The target was the HTH-type transcriptional regulator MT1864/Rv1816-like C-terminal domain-containing protein from Nocardia: MRGFADLGARFAVHDNEIPRVRIDRMAGEYIDFAAQRPEMFTPMFRHDLLQGSGENLRRKTIPIYRSWADLVAGCVPDRAEERAFGLWTNLHGIATLVANGSVELIAPGIDPNRLALRTVAQHLAD

The starting design, a 66-residue minibinder, was the first lead: GILKLTIEHNGKTFEREVDAKDKDEARSVRATHRQYAQAVASGKLSFEQVAELLNDALDYYEKAFA

In silico complex, binder last:
């Protein structure tokens, strides 16, 4: 519950940037949040632990995701919905592996923040 | 590679060179430059706002992709 408020506050710092920069800043904040607060990050998307109480997911996640998808559409109109979701799933994979320590274990030379920025660039490429 | 980024508006000129280390950094830099150029051309932001914000964004990319 508190994790969604913290993440939203991190994203809101960047509300005055143009969409393309906001997307990059938000990607970095997502990775940083997973790194700094893994105990908040890890349960946030565990729908199975919430036992079908999609209320938290619906109330908190959907508005955040919708704002994200709107930013992507503002940058690249072609297949914007698919790009936005694909980008988020990729960033979520990175964030999850950061939160559980897997990046340092499996690939200690990888900088997850730089990887996240590369991922944004690739998903938004014309 | 070296990217030369220019925005011209009403007789004022912004110029900056960026050494993008790879194609992903170059994509991010070019896309950001394009949106700021559009913002000043449409009147959404003044030239002075864009010059400051674009410099800040390019400084961010230089650090983040380093």
């Amino acid at each position: 519950m508190r994790g969604f408020a913290d993440l939203g506050a991190r994203f809101a710092v960047h509300d005055n940037e143009i969409p393309r920069v906001r997307i990059d800043r938000m990607a970095g904040e997502y990775i940083d949040f997973a790194a700094q607060r893994p105990e908040m990050f890890t349960p946030m998307f565990r729908h199975d632990l919430l036992q079908g109480s999609g209320e938290n997911l619906r109330r908190k996640t959907i508005p955040i995701y919708r704002s994200w998808a709107d930013l992507v559409a503002g940058c690249v109109p072609d297949r914007a919905e698919e790009r936005a979701f694909g980008l988020w799933t990729n960033l979520h994979g990175i964030a999850t592996l950061v939160a559980n320590g897997s990046v340092e274990l499996i690939a200690p030379g990888i900088d997850p923040n730089r990887l996240a920025l590369r991922t944004v660039a690739q998903h938004l490429a014309d | 590679g070296i990217l030369k980024l220019t925005i011209e508006h009403n007789g004022k000129t912004f110029e900056r060179e960026v050494d993008a280390k790879d194609k992903d950094e170059a994509r991010s830099v070019r896309a950001t430059h394009r949106q700021y150029a559009q913002a000043v051309a449409s009147g959404k932001l003044s030239f002075e706002q864009v010059a400051e914000l674009l410099n800040d964004a390019l400084d961010y990319y230089e650090k983040a992709f380093a």

The site centered on two mostly helical stretches of the target, Ile18 to Arg25 and Arg114 to Ala125, which mixed arginines with hydrophobic side chains. The binder met them with two helices and adjoining loops. All structures and binding effects described here were computed, and none was measured.

## Trial 1

Ser28Leu replaced a serine in binder helix 1 that hydrogen-bonded to target Arg20. Ala57Asp changed a helix 2 residue grazing target Val21, and Ala66Pro changed the terminal residue, whose backbone hydrogen-bonded to target Arg114. Together they were predicted to render the binder far less potent. No reliable binding pose emerged. The lost serine hydroxyl or a charge beside hydrophobic Val21 may have contributed.

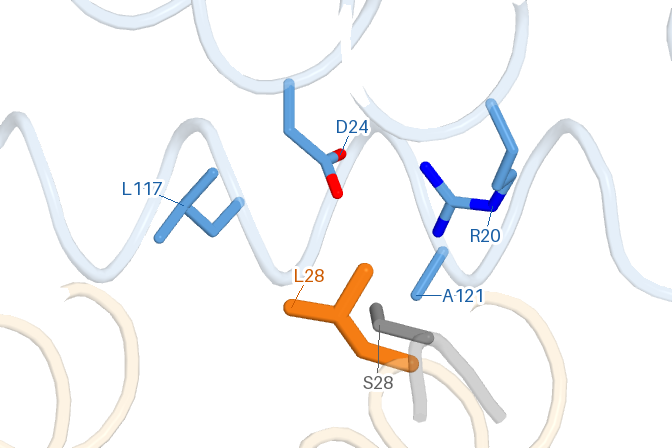
Ser28Leu is shown with target Arg20, Asp24, Leu117 and Ala121, with the old side chain gray, the new one orange and target residues blue. These views use one predicted model apiece and draw its polar contacts as dashes; some don't hold up in repeat predictions, and the text doesn't count them.

## Trial 2

Tyr36Gln removed a helix 1 ring resting on target Ile18, while Ala66Ile enlarged the terminal residue bonded to target Arg114. For this variant, binding was expected to be far weaker than the current lead's. The binder could not be placed with confidence. Polar glutamine probably covered Ile18 poorly, although the bulkier terminus could also have mattered.

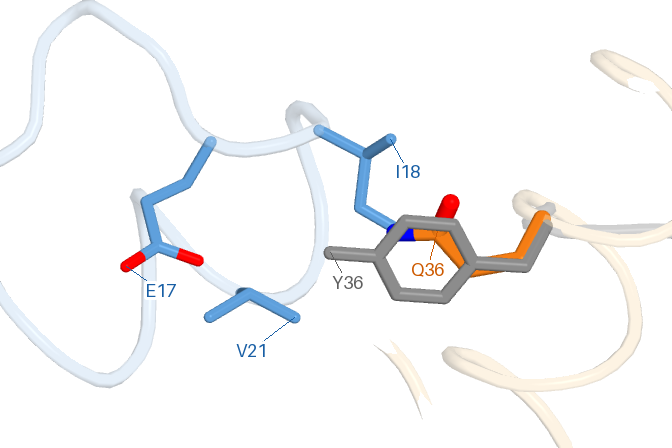
Tyr36Gln is overlaid on the current lead's pose, beside target Glu17, Ile18 and Val21.

## Trial 3

Asp22Glu lengthened a binder loop residue salt-bridged to target Arg118, Thr32Lys replaced a helix 1 contact with target Val21, and Ala66Ser altered the terminus by target Arg114. With these, the modelled binder held the target far less firmly. Its position was uncertain. Glutamate kept the charge and serine the backbone, so lysine against a hydrophobic valine seemed the likeliest cause.

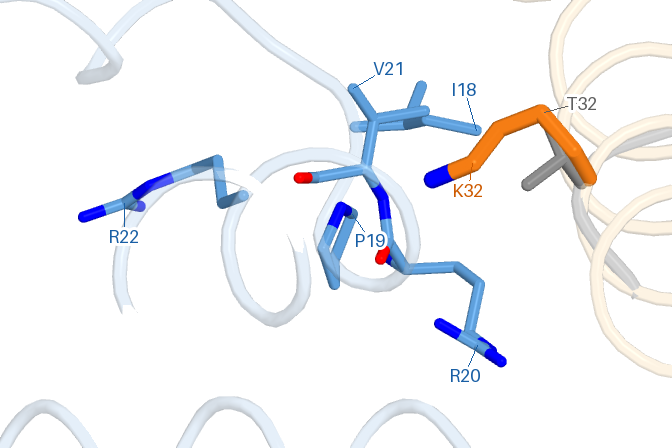
Thr32Lys is overlaid on the current lead's pose, beside target Ile18 through Arg22.

## Trial 4

Gln35Arg replaced a helix 1 residue that lay against target Ile18 and Arg20 and hydrogen-bonded to the latter's backbone. Tyr60Arg replaced a helix 2 residue that touched target Arg25 and Leu117 and bonded to the backbone of target Asp24. Grafting both onto the current lead greatly loosened its predicted grip. No dependable complex formed, perhaps because the arginine-rich site repelled the added positive charges.

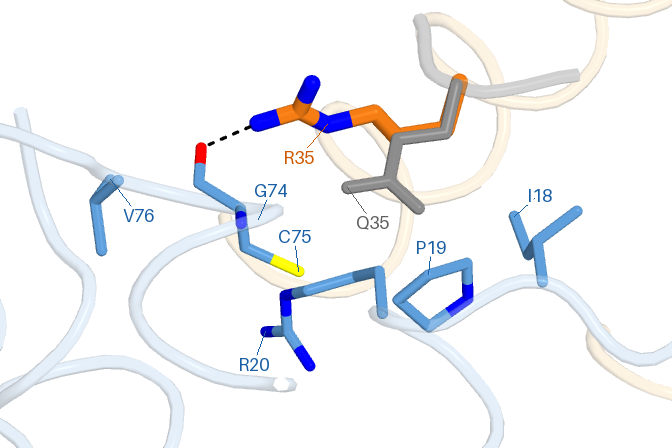
Gln35Arg is shown with target Ile18, Pro19, Arg20 and Cys75.

## Trial 5

Asp22Asn neutralized the loop partner of target Arg118, and Tyr61His shortened a helix 2 residue that packed against and hydrogen-bonded to target Asp24. The binder was now predicted to bind far less readily. It found no convincing pose. Asparagine cannot form a salt bridge and histidine lacks tyrosine's reach, so either substitution could have been responsible.

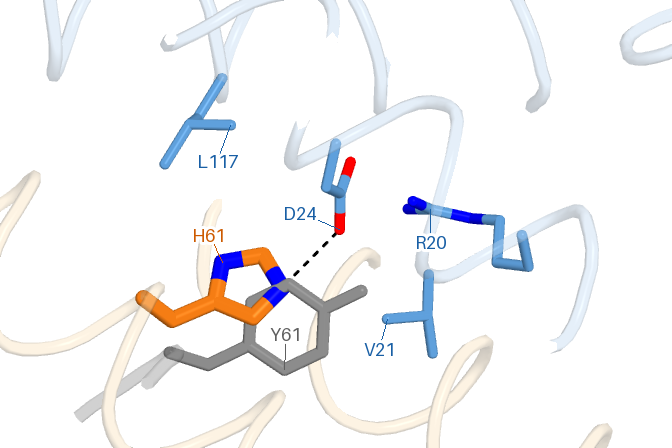
Tyr61His is shown with target Arg20, Val21, Asp24 and Leu117.

## Trial 6

Tyr36Phe, Tyr61Leu and Phe65Leu trimmed three binder aromatics. The first had touched target Ile18, the second target Asp24, and the third, in helix 2, target Leu117 and Arg118. The prediction classed this mutant as strongly affinity-reducing. Its contacts could not be assigned, but losing two rings and both tyrosine hydroxyls plausibly cost packing and hydrogen bonding.

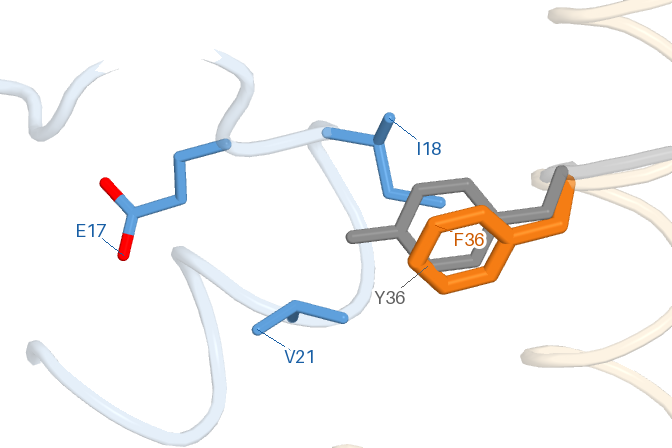
Tyr36Phe is shown with target Glu17, Ile18 and Val21.

## Trial 7

Ser28Val removed the hydroxyl bonded to target Arg20, and Ala64Gln extended a helix 2 residue that skimmed target Arg114 and Leu117. The pair rendered the binder far less potent in the prediction. Val28 packed against Arg20, Gln64 touched Leu117 and made a backbone hydrogen bond to Arg114, and binder Ala57 settled onto target Val21. These gains did not explain the decline, though the lost serine bond may have outweighed them.

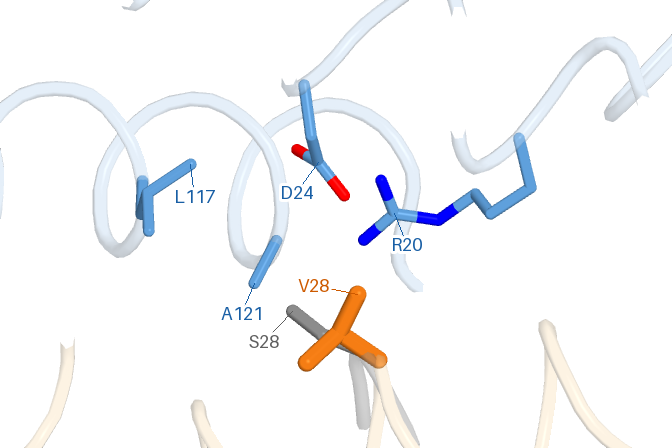
Ser28Val is shown with target Arg20, Asp24, Leu117 and Ala121.

## Trial 8

Arg27Tyr changed a helix 1 residue resting on target Ala125, and Leu45Phe changed a loop residue brushing target Ile18. Binding was expected to be much weaker than the current lead's.

Tyr27 covered target Ala121, Leu124 and Ala125 and hydrogen-bonded to the Leu124 backbone. Phe45 met target Asn16 and Ile18, and binder Leu53 also reached Asn16. However, binder Thr32 lost its packing with target Val21, as did binder Tyr60 with target Arg25. Bulk at the edges may have shifted the binder off its central contacts.

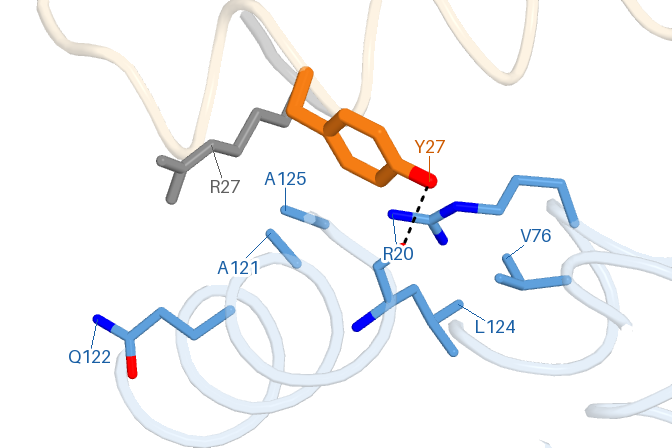
Arg27Tyr is shown with target Ala121, Gln122, Leu124 and Ala125.

## Trial 9

Ala31Phe enlarged a helix 1 residue lying against target Arg20, and Leu45Glu put a charge at the position brushing target Ile18. With both, the modelled binder held the target about as firmly, and the current lead stayed. Phe31 kept Arg20 and reached target Cys75 and Val76, while Glu45 made no lasting contact. Binder Gln35 stopped packing against Arg20, possibly offsetting the gain.

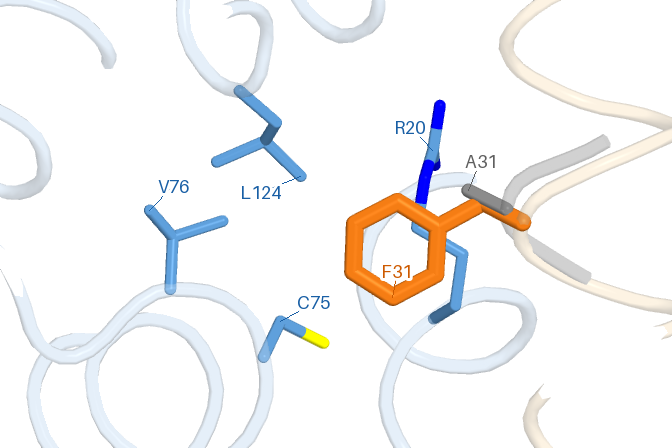
Ala31Phe is shown with target Arg20, Cys75, Val76 and Leu124.

## Trial 10

Ser28Asp and Leu45Asp replaced the hydrogen-bond partner of target Arg20 and the loop residue near target Ile18. Adding them to the current lead sharply loosened its computed grip. No trustworthy pose remained. Aspartate might have paired with Arg20, but its extra size or repulsion from nearby target Asp24 may have prevented this.

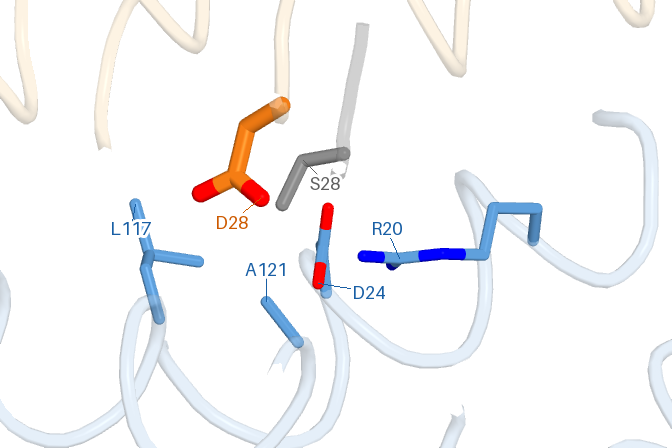
Ser28Asp is shown with target Arg20, Asp24, Leu117 and Ala121.

## Trial 11

Ser28Leu and Tyr61Leu replaced side chains hydrogen-bonded to target Arg20 and Asp24, respectively. The binder was now predicted to engage the target far less readily. Its placement was unresolved. Leucine's side chain can make neither bond, so it probably suited this charged patch poorly.

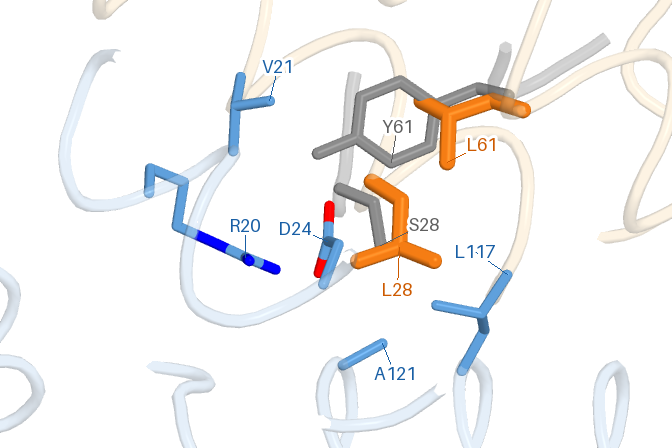
Ser28Leu and Tyr61Leu are shown with target Arg20, Val21, Asp24 and Leu117.

## Trial 12

Thr32Val exchanged a hydroxyl for a methyl against target Val21. Asp19Asn in binder strand 2 and Glu52Lys in helix 2 changed residues without persistent target contacts. The prediction classed the mutant as affinity-enhancing, and it became the current lead, carrying all three substitutions forward.

Val32 packed against target Arg20 as well as Val21, while Asn19 and Lys52 stayed off the interface. Valine probably matched Val21 and the nonpolar stem of Arg20 better, although the two charge changes could have contributed.

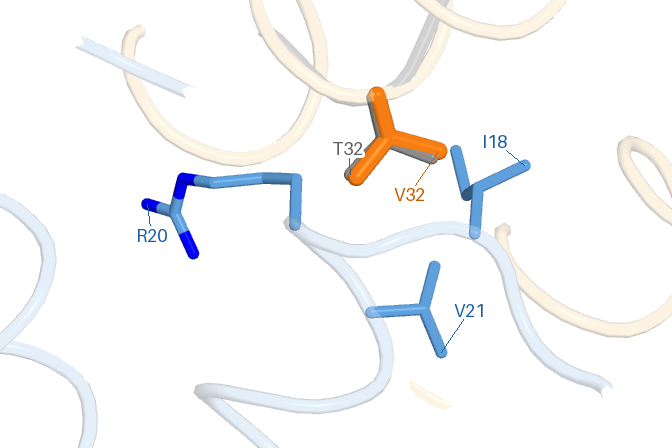
Thr32Val is shown with target Ile18, Arg20 and Val21.

## Trial 13

Ser28Asn and Ala31Trp enlarged two binder residues contacting target Arg20, and Tyr61His replaced the partner of target Asp24. They were predicted to render the binder far less potent than the current lead. No credible pose was found. Crowding around Arg20 or loss of the tyrosine's hydrogen bond could have been the cause.

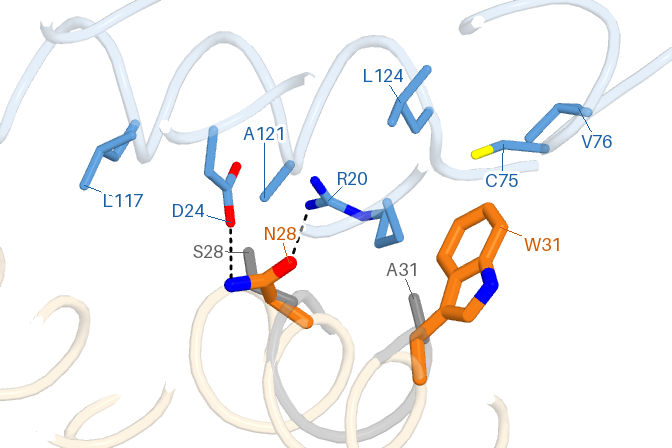
Ser28Asn and Ala31Trp are shown with target Arg20, Asp24, Cys75 and Val76.

## Trial 14

Glu25Met in helix 1 and Leu53Arg in helix 2 replaced binder residues with no sustained target contact. For this variant, binding was expected to be stronger than the current lead's, and both substitutions were kept.

Arg53 hydrogen-bonded to the backbone of target Asn16, and binder Phe65 regained the packing against target Arg118 seen at the start. Arginine's length likely let it reach this target loop. Met25 made no stable contact, but an indirect contribution could not be excluded.

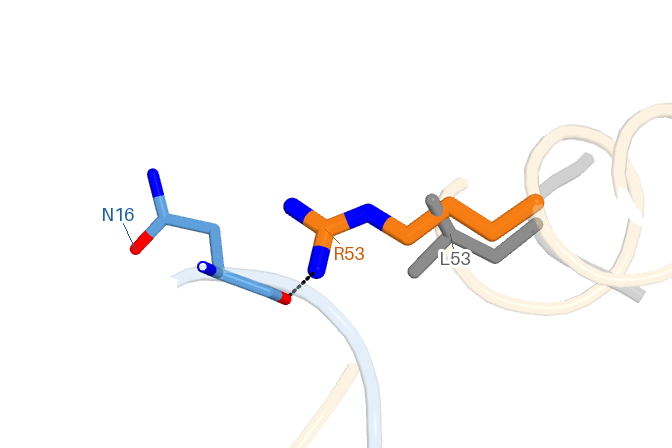
Leu53Arg is shown with target Asn16.

## Trial 15

Tyr60Phe removed the hydroxyl from a ring that by now packed only against target Arg25. Arg30Gln and Lys63Glu changed binder helix positions without regular contacts. With these, the modelled binder held the target about as firmly, and none was kept. Phe60 touched target Arg25 and Leu117, and binder Phe65 gained target Arg114. The ring at position 60 seemed to matter more than its hydroxyl.

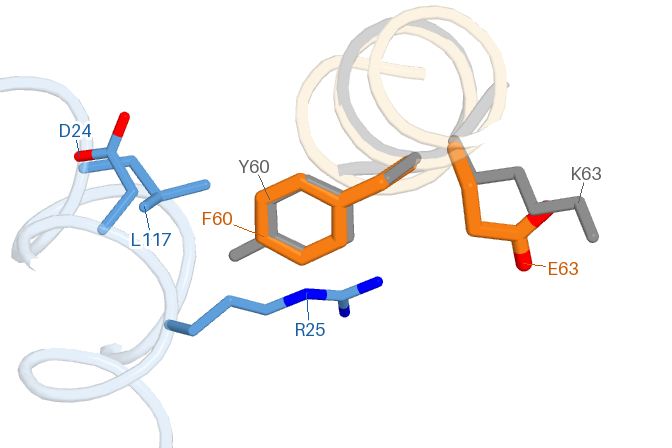
Tyr60Phe and Lys63Glu are shown with target Asp24, Arg25 and Leu117.

## Trial 16

Asn10Asp in a binder loop and Arg34Lys in helix 1 changed residues with no consistent target contact. Grafting them onto the current lead left its predicted grip essentially unchanged, and neither was adopted. Both new side chains stayed clear of the target, which likely explained the outcome. Binder Phe65 lost its packing against target Arg118 at no evident cost.

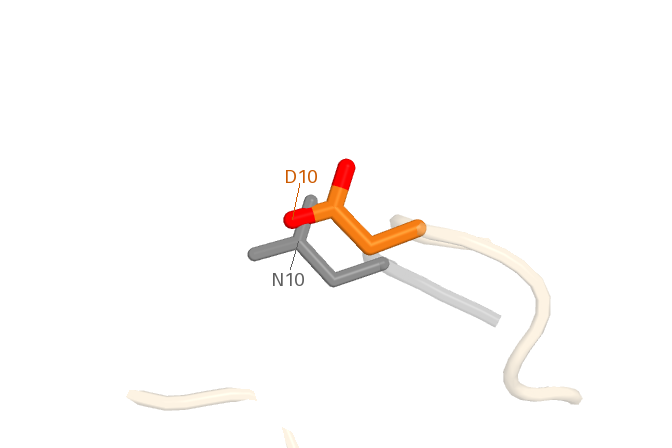
Asn10Asp is shown, with no target residue close enough to draw.

## The final design and what the target favored

The best design came from trial 14 and was predicted to bind better than the start. It carried Asp19Asn, Glu25Met, Thr32Val, Glu52Lys and Leu53Arg.

Final sequence: GILKLTIEHNGKTFEREVNAKDKDMARSVRAVHRQYAQAVASGKLSFEQVAKRLNDALDYYEKAFA

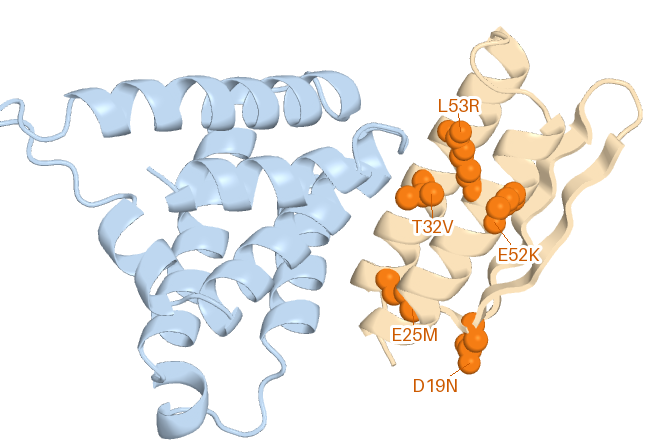
The final complex is shown with the target pale blue, the binder pale orange and side chains that differ from the start as orange spheres.

The predictions favored a binder that met the target's arginines with acidic or small polar groups and covered the hydrophobic surface between them. Binder Asp22 and Asp24 formed salt bridges with target Arg118. Binder Ser28, Ala31, Val32 and Gln35 surrounded target Arg20, with a small hydroxyl apparently preferred at 28 and a compact hydrophobic side chain at 32. A long hydrogen-bond donor at 53 extended the interface to target Asn16.

Aromatic rings carried much of the rest. Binder Tyr36 covered target Ile18 and bonded to target Glu17, Tyr61 bonded to target Asp24, and Phe65 lay against target Leu117 and Arg118. Position 60 appeared to accept either tyrosine or phenylalanine against target Arg25.

The predictions disfavored every variant that replaced binder Asp22, Ser28, Tyr36, Tyr61 or Ala66, along with those placing positive charge at 32 or at 35 and 60, or rings at both 27 and 45. Because substitutions always came in groups, these preferences remained inferences. Overall, the predictions favored adding contacts while keeping the central hydrogen bonds and packing intact.